The starting design was an antibody Fv directed at a DUF3892 domain-containing protein from Algoriphagus.

Target: MTRLRILCCKKFQDSEQKIEITQVGGVNARGEKWAISTKDAVHGIQNGDYEFYIVHEFQELEVLVSEDPEKHLFARGLGYLHNLLEDLPDCP

Starting design: VH: QVQLVESGGGLVKPGGSLRLSCAASGFTFSDDIMSWVRQAPGKGLEWVGRIRFKASNYTTDYAAPVKGRFTFSRDDSKNTLYLQMSSLKTEDTALYYCTTVGIDIKSSGGEKEYWGQGTLVTVSS VL: DIQMTQSPSSLSASVGDRVTITCRASQSIGNQLNWYQQKPGKAPKFLIYAADSLAGGVPSRFRGSGSGTDFTLTISSLQPEDFATYYCQQKNKTSSTFGQGTKVEIK

Backbone model:
Amino acid sequence: MTRLRILCCKKFQDSEQKIEITQVGGVNARGEKWAISTKDAVHGIQNGDYEFYIVHEFQELEVLVSEDPEKHLFARGLGYLHNLLEDLPDCP
Amino acid sequence: QVQLVESGGGLVKPGGSLRLSCAASGFTFSDDIMSWVRQAPGKGLEWVGRIRFKASNYTTDYAAPVKGRFTFSRDDSKNTLYLQMSSLKTEDTALYYCTTVGIDIKSSGGEKEYWGQGTLVTVSS
Amino acid sequence: DIQMTQSPSSLSASVGDRVTITCRASQSIGNQLNWYQQKPGKAPKFLIYAADSLAGGVPSRFRGSGSGTDFTLTISSLQPEDFATYYCQQKNKTSSTFGQGTKVEIK
């Protein structure tokens, strides 16, 4: 299972109000909850093991890895300037 | 339970053709990237290539020694991966594995790899 | 193509020994390196990913390290079940390469 829809994330906001996504999660076709750390998701994207997407306003948006030395996950598009992953609900 | 079962191996003469199959179960095959890895008897592992899912238009990547001679395809309705081999050479003799990657639900999302048992291809005069 | 060179090709060791296997990439691969264990007649077993992350169920005596071009697999105290051939693998979005393998034999 290598293409996954992200439904939720875990967010951490430090004292400088920078939002960091530390984990992403979803539900697979068998109804099982899954979760993966941002570190492991970045690794899997970069080695071609995983592809992640979100659905926003009925459109699929690819989840990408930033080019910064401190790699992070993002999804942008549909005229929005912010990282759309930040709009996902917290994982239970 | 994820299960991968290769079949279609056998004895073939140089220059010949053979089609391998990989039957998959226990996961959503249509969303998976599938790979082939081979191992010559008594030798090391060799990556053969990768086929992506429908959303990526089934794009493929092949190792240099097999490019132009091997073709991957998949039938998502049958949960089956195919390897069509042509212009076979004696150096293509190997046990052929299909593989895929998943997330380990029980260990907080670590990587997990699934391998079949392999199917043996022997290319000999 | 990225070439992966393992050292040594084989080694002999006793139960309890510390075993070190190295893998060198022909160009930088960051941390995109996996390790596998293979016993005769079996499919390879996924051991380490991302250079230093243990796969599920792998004993803590196995440790991966390195980044860039130079990587190491260490078995801190060799057990009878660890006699096997070990492979490193680099993987990116378009290709993958295995090292030639290191056979660990009982002394």

All structures and binding outcomes described here were computed, not measured. Residues are numbered sequentially along each chain, not by an antibody scheme; binder residues carry VH or VL, and unprefixed residues belong to the target.

VH CDR1 lay along M1 to R3, and VH R52 formed a salt bridge with E51. In CDR3, VH I103 nestled against L4, W34, I36 and Y50. The VL domain covered the helical stretch from D40 to N47, with VL K91 pairing with D49.

## Step 1: VH 32, VL 91 and 92

With VH D32Y + VL K91S + VL N92Q, the starting design remained the better predicted binder. The variant could not be placed reliably. VH D32 had hydrogen-bonded to the M1 and T2 backbone, and serine could not reproduce the VL K91 salt bridge, so either change may have mattered.

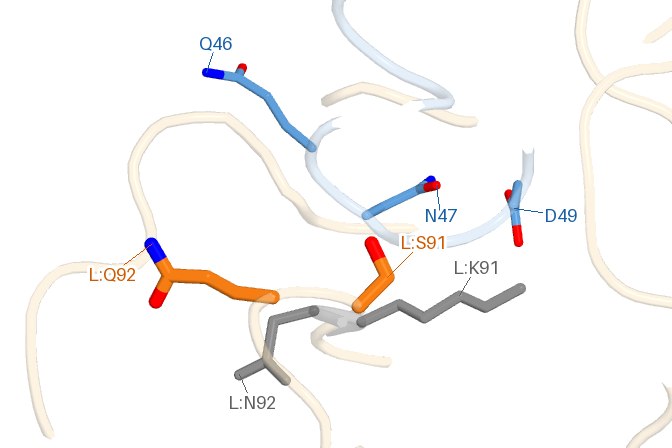
VL K91S + VL N92Q overlaid on the earlier pose near Q46, N47 and D49, with old side chains gray, new ones orange and target residues blue. Only one of the repeated predictions is pictured each time, with dashes for its possible hydrogen bonds; the text follows the consensus of the predictions, so the two can differ.

## Step 2: VH 32, 105 and 111

Once VH D32N + VH I105T + VH E111I were present, the predicted hold tightened, and this variant became the incumbent. VH E111 had sat close to the like-charged D49; isoleucine kept its Y50 contact and added D40. VH T105 reached K33 as well as E32, while VH N32 gave up the aspartate's hydrogen bonds. Relief of charge repulsion was a plausible cause, though no replacement was tested alone.

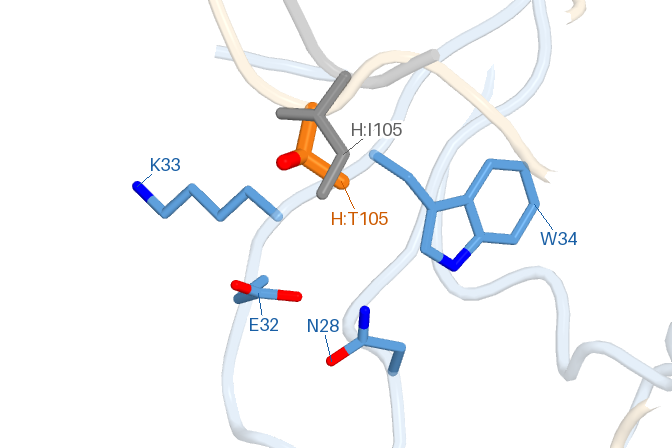
VH I105T beside E32, K33 and W34.

## Step 3: VH 32 and VL 32

The VH N32Q + VL Q32L variant was predicted to bind about as strongly as the incumbent, which stayed. The longer VH glutamine restored hydrogen bonds to M1 and T2. VL leucine lost those to H43 and Q46, resting against Q46 and N47 instead. Gain and loss may have cancelled.

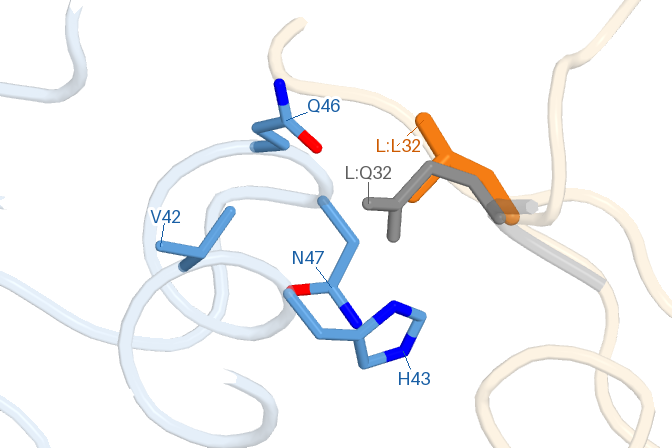
VL Q32L beside H43, Q46 and N47.

## Step 4: VH 28, 100 and 101

Under VH T28E + VH T100W + VH V101I, predicted affinity fell. The glutamate met A29 and the tryptophan M1, but VH I101 lost the valine's close fit against D49 and Y50, and VH G102 lost its backbone hydrogen bond to Y50. Added bulk may have displaced the loop.

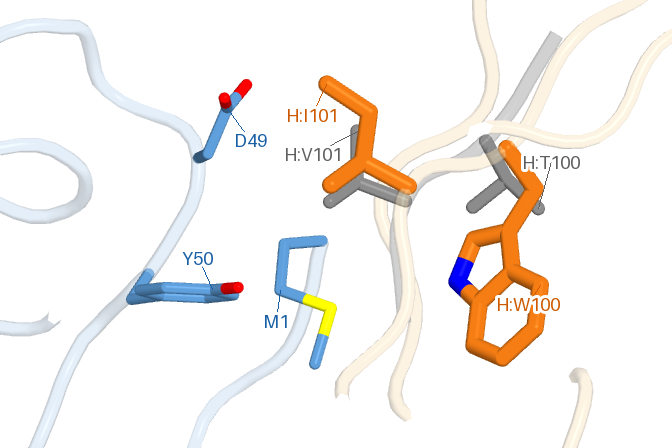
VH V101I + VH T100W near M1, D49 and Y50.

## Step 5: VH 56 and VL 49

Against VH S56V + VL Y49V, the incumbent was by far the better predicted binder. VH S56 had hydrogen-bonded to E51, and the framework residue VL Y49 to D40. Valine has no hydroxyl to offer a carboxylate, and new contacts with H43 apparently did not compensate.

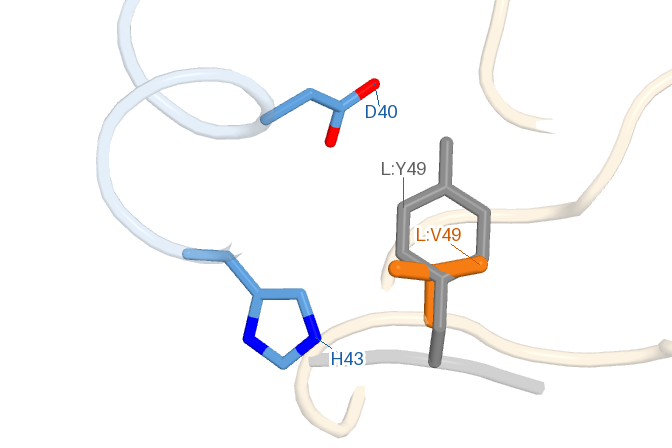
VL Y49V near D40 and H43.

## Step 6: VH 33, 52 and 101

With VH I33V + VH R52A + VH V101I, the predicted hold loosened greatly, and no dependable pose emerged. VH I33 had lain against M1 and VH V101 against D49 and Y50, while VH R52 now only grazed G48. The responsible change could not be singled out.

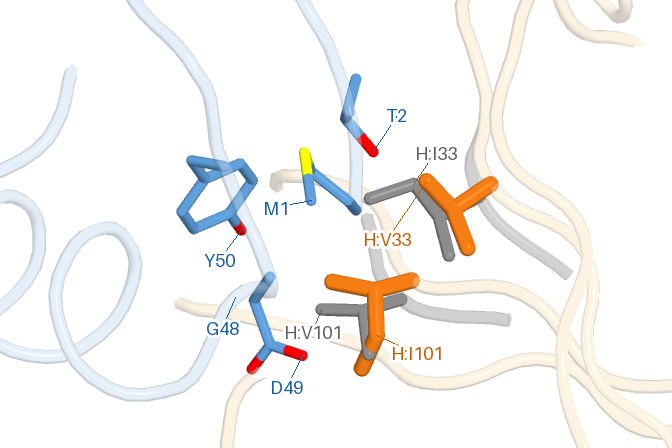
VH V101I + VH I33V near M1, D49 and Y50.

## Step 7: VH 32 and 50

The VH N32Y + VH R50P variant was expected to bind far less strongly than the incumbent. Tyrosine gained contact with T2, and proline lost only a faint touch on N47 and G48, but VH I111 left D40. Proline, which restricts the backbone, may have distorted the base of CDR2.

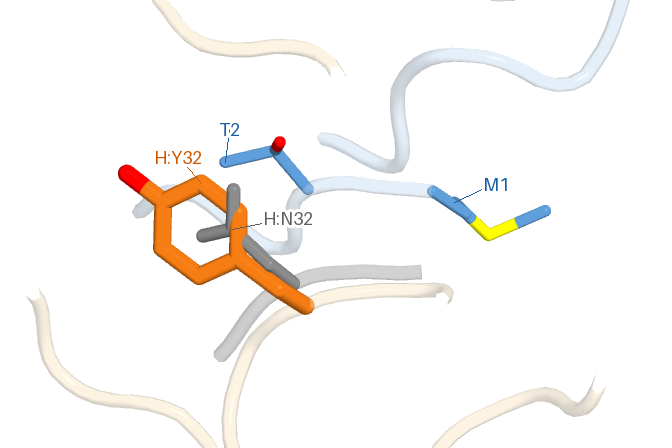
VH N32Y beside M1 and T2.

## Step 8: VH 52 and 101

Through VH R52P + VH V101I, computed affinity dropped. Proline merely brushed M1, and isoleucine kept D49 but lost Y50. VH D31 also lost its backbone bond to R3, and VH F53 its contact with E51, suggesting a wider shift.

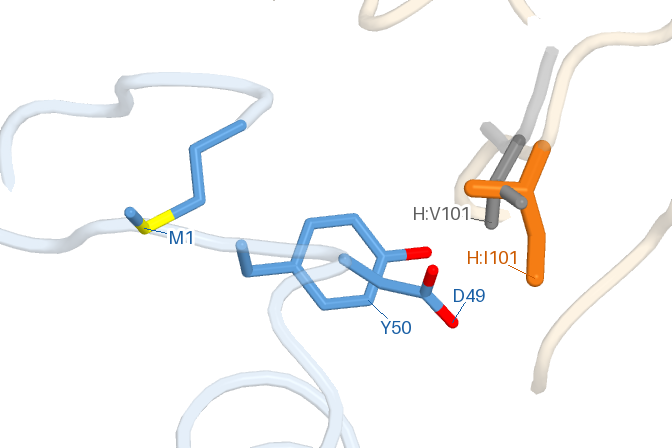
VH V101I near D49 and Y50.

## Step 9: VH 52 and 110

After VH R52Y + VH G110A, the incumbent was still the better predicted binder. Tyrosine gained contact with M1, and alanine, like glycine, scarcely met the target. These contacts did not explain the decline, although removing a positive charge near E51 might have contributed.

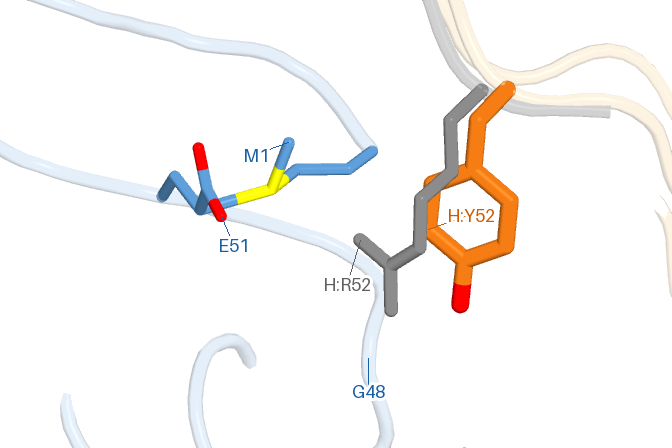
VH R52Y near M1, G48 and E51.

## Step 10: VH 56 and 111

With VH S56K + VH I111F, the predicted hold was about the same, and the incumbent stayed. Lysine turned a hydrogen bond with E51 into a salt bridge, and phenylalanine added H43 and G44 to its D40 and Y50 contacts. However, VH V101 and VH G102 lost their contacts with Y50, perhaps offsetting those gains.

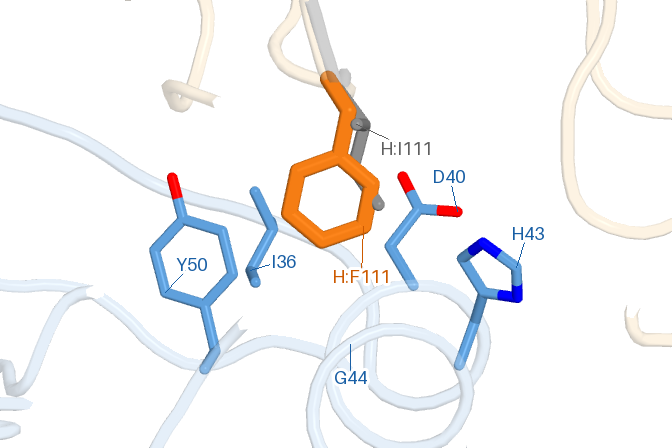
VH I111F among D40, H43, G44 and Y50.

## Step 11: VH 33 and 112

The VH I33L + VH K112P variant was predicted to bind more strongly and became the incumbent. Leucine kept the backbone bond and packing with M1; neither residue at VH 112 steadily touched the target. VH D104 gained a backbone hydrogen bond with A35, though VL Q32 lost its bond to Q46. Proline may have steadied CDR3, but its effect was not separated from leucine's.

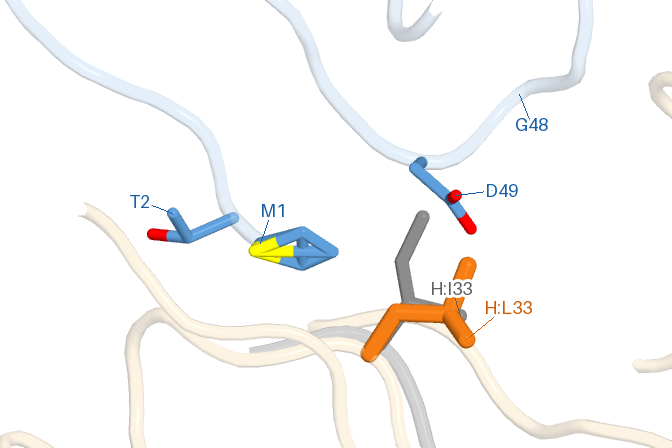
VH I33L near M1 and T2.

## Step 12: VH 26 and 53, VL 32

Under VH G26Y + VH F53H + VL Q32N, predicted affinity held roughly steady, so the incumbent was kept. Histidine still lay against R3 and added hydrogen bonds to E51 and the M1 backbone. Asparagine preserved the H43 bond, and tyrosine only grazed R30. Loss of the salt bridge between VL D52 and K39 may have balanced the additions.

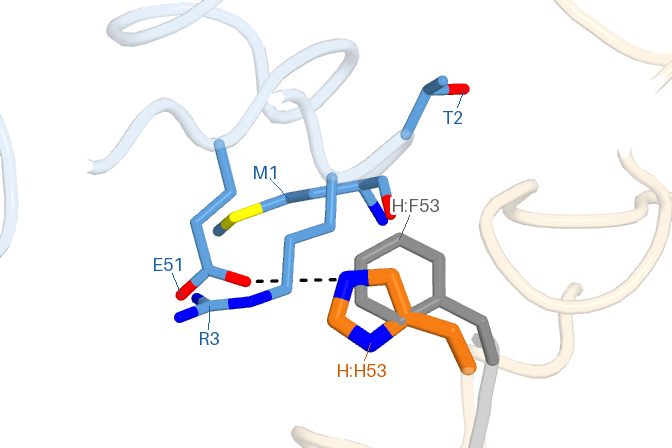
VH F53H among M1, T2, R3 and E51.

## Step 13: VH 102, VL 91 and 93

Compared with VH G102F + VL K91T + VL K93S, the incumbent was much the better predicted binder. The variant found no convincing pose. The shorter VL residues replaced lysines that had reached D49 and Q46, and a ring at VH 102 may have crowded the backbone's approach to Y50.

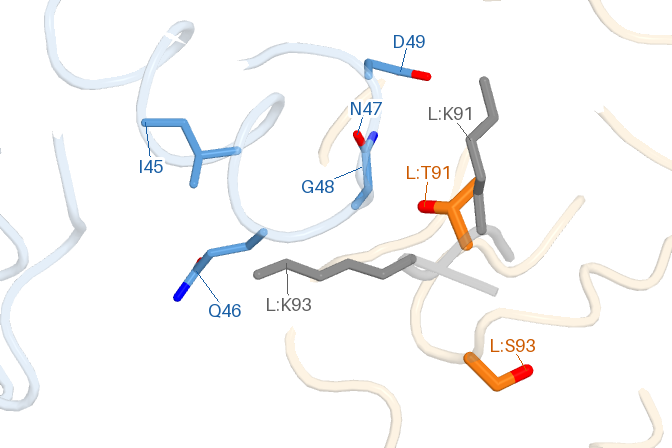
VL K93S + VL K91T overlaid on the earlier pose near Q46 and D49.

## Step 14: VH 111 and VL 34

With VH I111G + VL N34M, the modelled hold loosened sharply. Glycine lost the packing on D40 and Y50, while methionine, like asparagine, hardly touched H43. The bond from VH D104 to A35 also vanished, though hydrogen bonds appeared elsewhere. Given phenylalanine's earlier tolerance, VH 111 probably needed hydrophobic bulk.

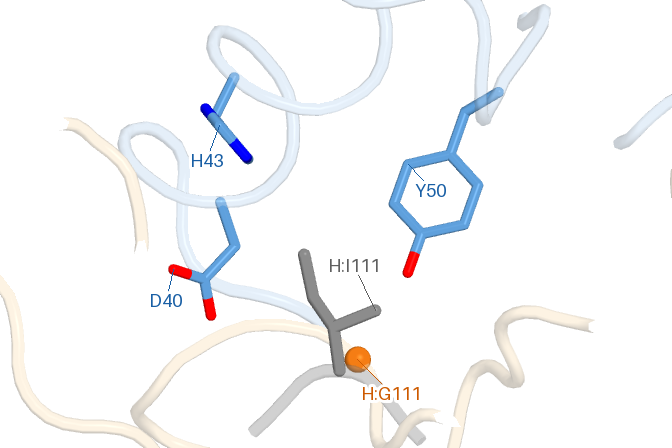
VH I111G near D40, H43 and Y50.

## Step 15: VH 50 and 56, VL 52

The VH R50Y + VH S56D + VL D52Q variant was predicted to bind far more weakly than the incumbent. Its placement was uncertain. It removed an arginine near N47 and G48, put an acid near E51 and neutralized the partner of K39, all plausibly worsening the charge match.

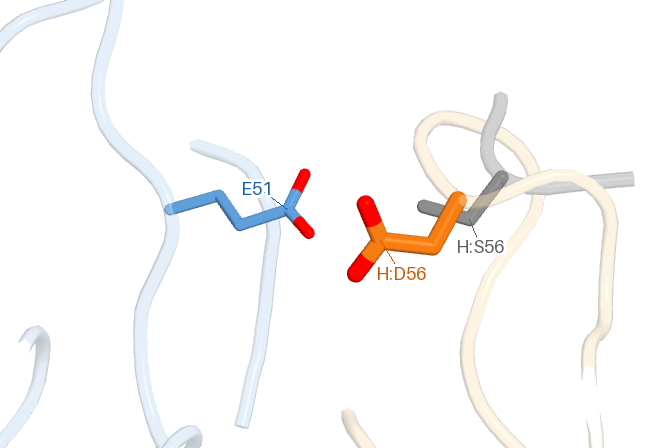
VH S56D overlaid on the earlier pose near E51.

## Step 16: VH 102 to 104

Through VH G102A + VH I103K + VH D104N, expected affinity fell steeply, leaving no trustworthy pose. Lysine probably suited the hydrophobic patch of L4, W34, I36 and Y50 poorly, but both flanking residues, whose backbones had bonded to Y50 and A35, changed too.

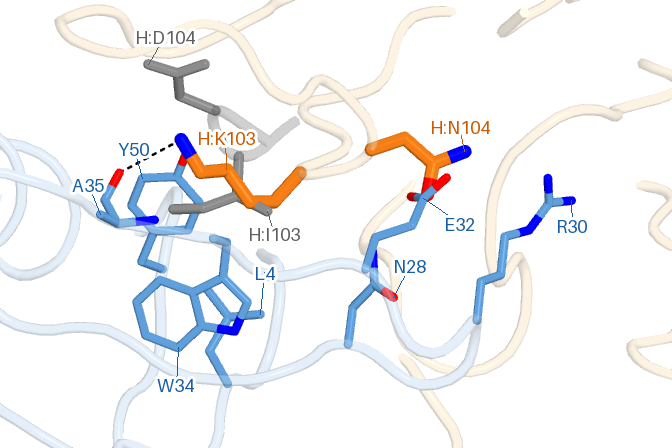
VH I103K + VH D104N near L4, W34, A35 and Y50.

## Step 17: VH 101 and 110, VL 91

Against VH V101L + VH G110F + VL K91N, the incumbent was again far the better predicted binder. No reliable pose resulted. Larger side chains beside Y50 and D40 may have crowded CDR3, and asparagine could not form the salt bridge with D49.

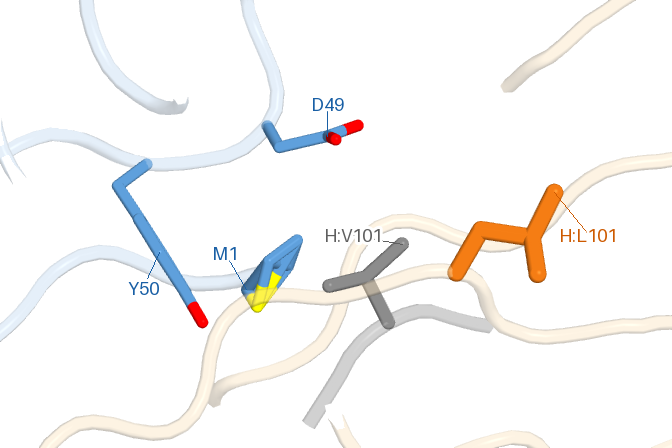
VH V101L overlaid on the earlier pose near D49 and Y50.

## What the predictions favored

The best design came from step 11 and carried VH D32N + VH I33L + VH I105T + VH E111I + VH K112P. It was predicted to bind far better than the start, with moderate confidence in its interface.

Final design: VH: QVQLVESGGGLVKPGGSLRLSCAASGFTFSDNLMSWVRQAPGKGLEWVGRIRFKASNYTTDYAAPVKGRFTFSRDDSKNTLYLQMSSLKTEDTALYYCTTVGIDTKSSGGIPEYWGQGTLVTVSS VL: DIQMTQSPSSLSASVGDRVTITCRASQSIGNQLNWYQQKPGKAPKFLIYAADSLAGGVPSRFRGSGSGTDFTLTISSLQPEDFATYYCQQKNKTSSTFGQGTKVEIK

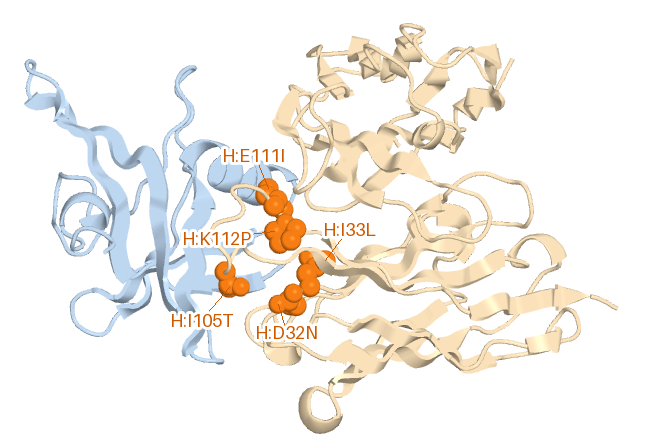
The final complex, with the target pale blue, the binder pale orange and side chains differing from the start as orange spheres.

Because replacements always came in groups, these preferences remain inferences. The predictions favored a hydrophobic CDR3 core: VH I103 on the L4, W34, I36 and Y50 patch, compact valine at VH 101, and isoleucine or phenylalanine at VH 111. Backbone hydrogen bonds flanked it, from VH G102 to Y50 and VH D104 to A35, while VH D31 and VH L33 held the target's N-terminus.

Around that core, they favored complementary partners: VL K91 for D49, VH R52 for E51, VL D52 for K39 and the VL Y49 hydroxyl for D40. VH 53 and VL 32 tolerated some variation. The changes to avoid were acids near D49 or E51, larger residues at VH 101, 102 or 110, lysine in the hydrophobic patch, glycine at VH 111, and proline at VH 50 or 52.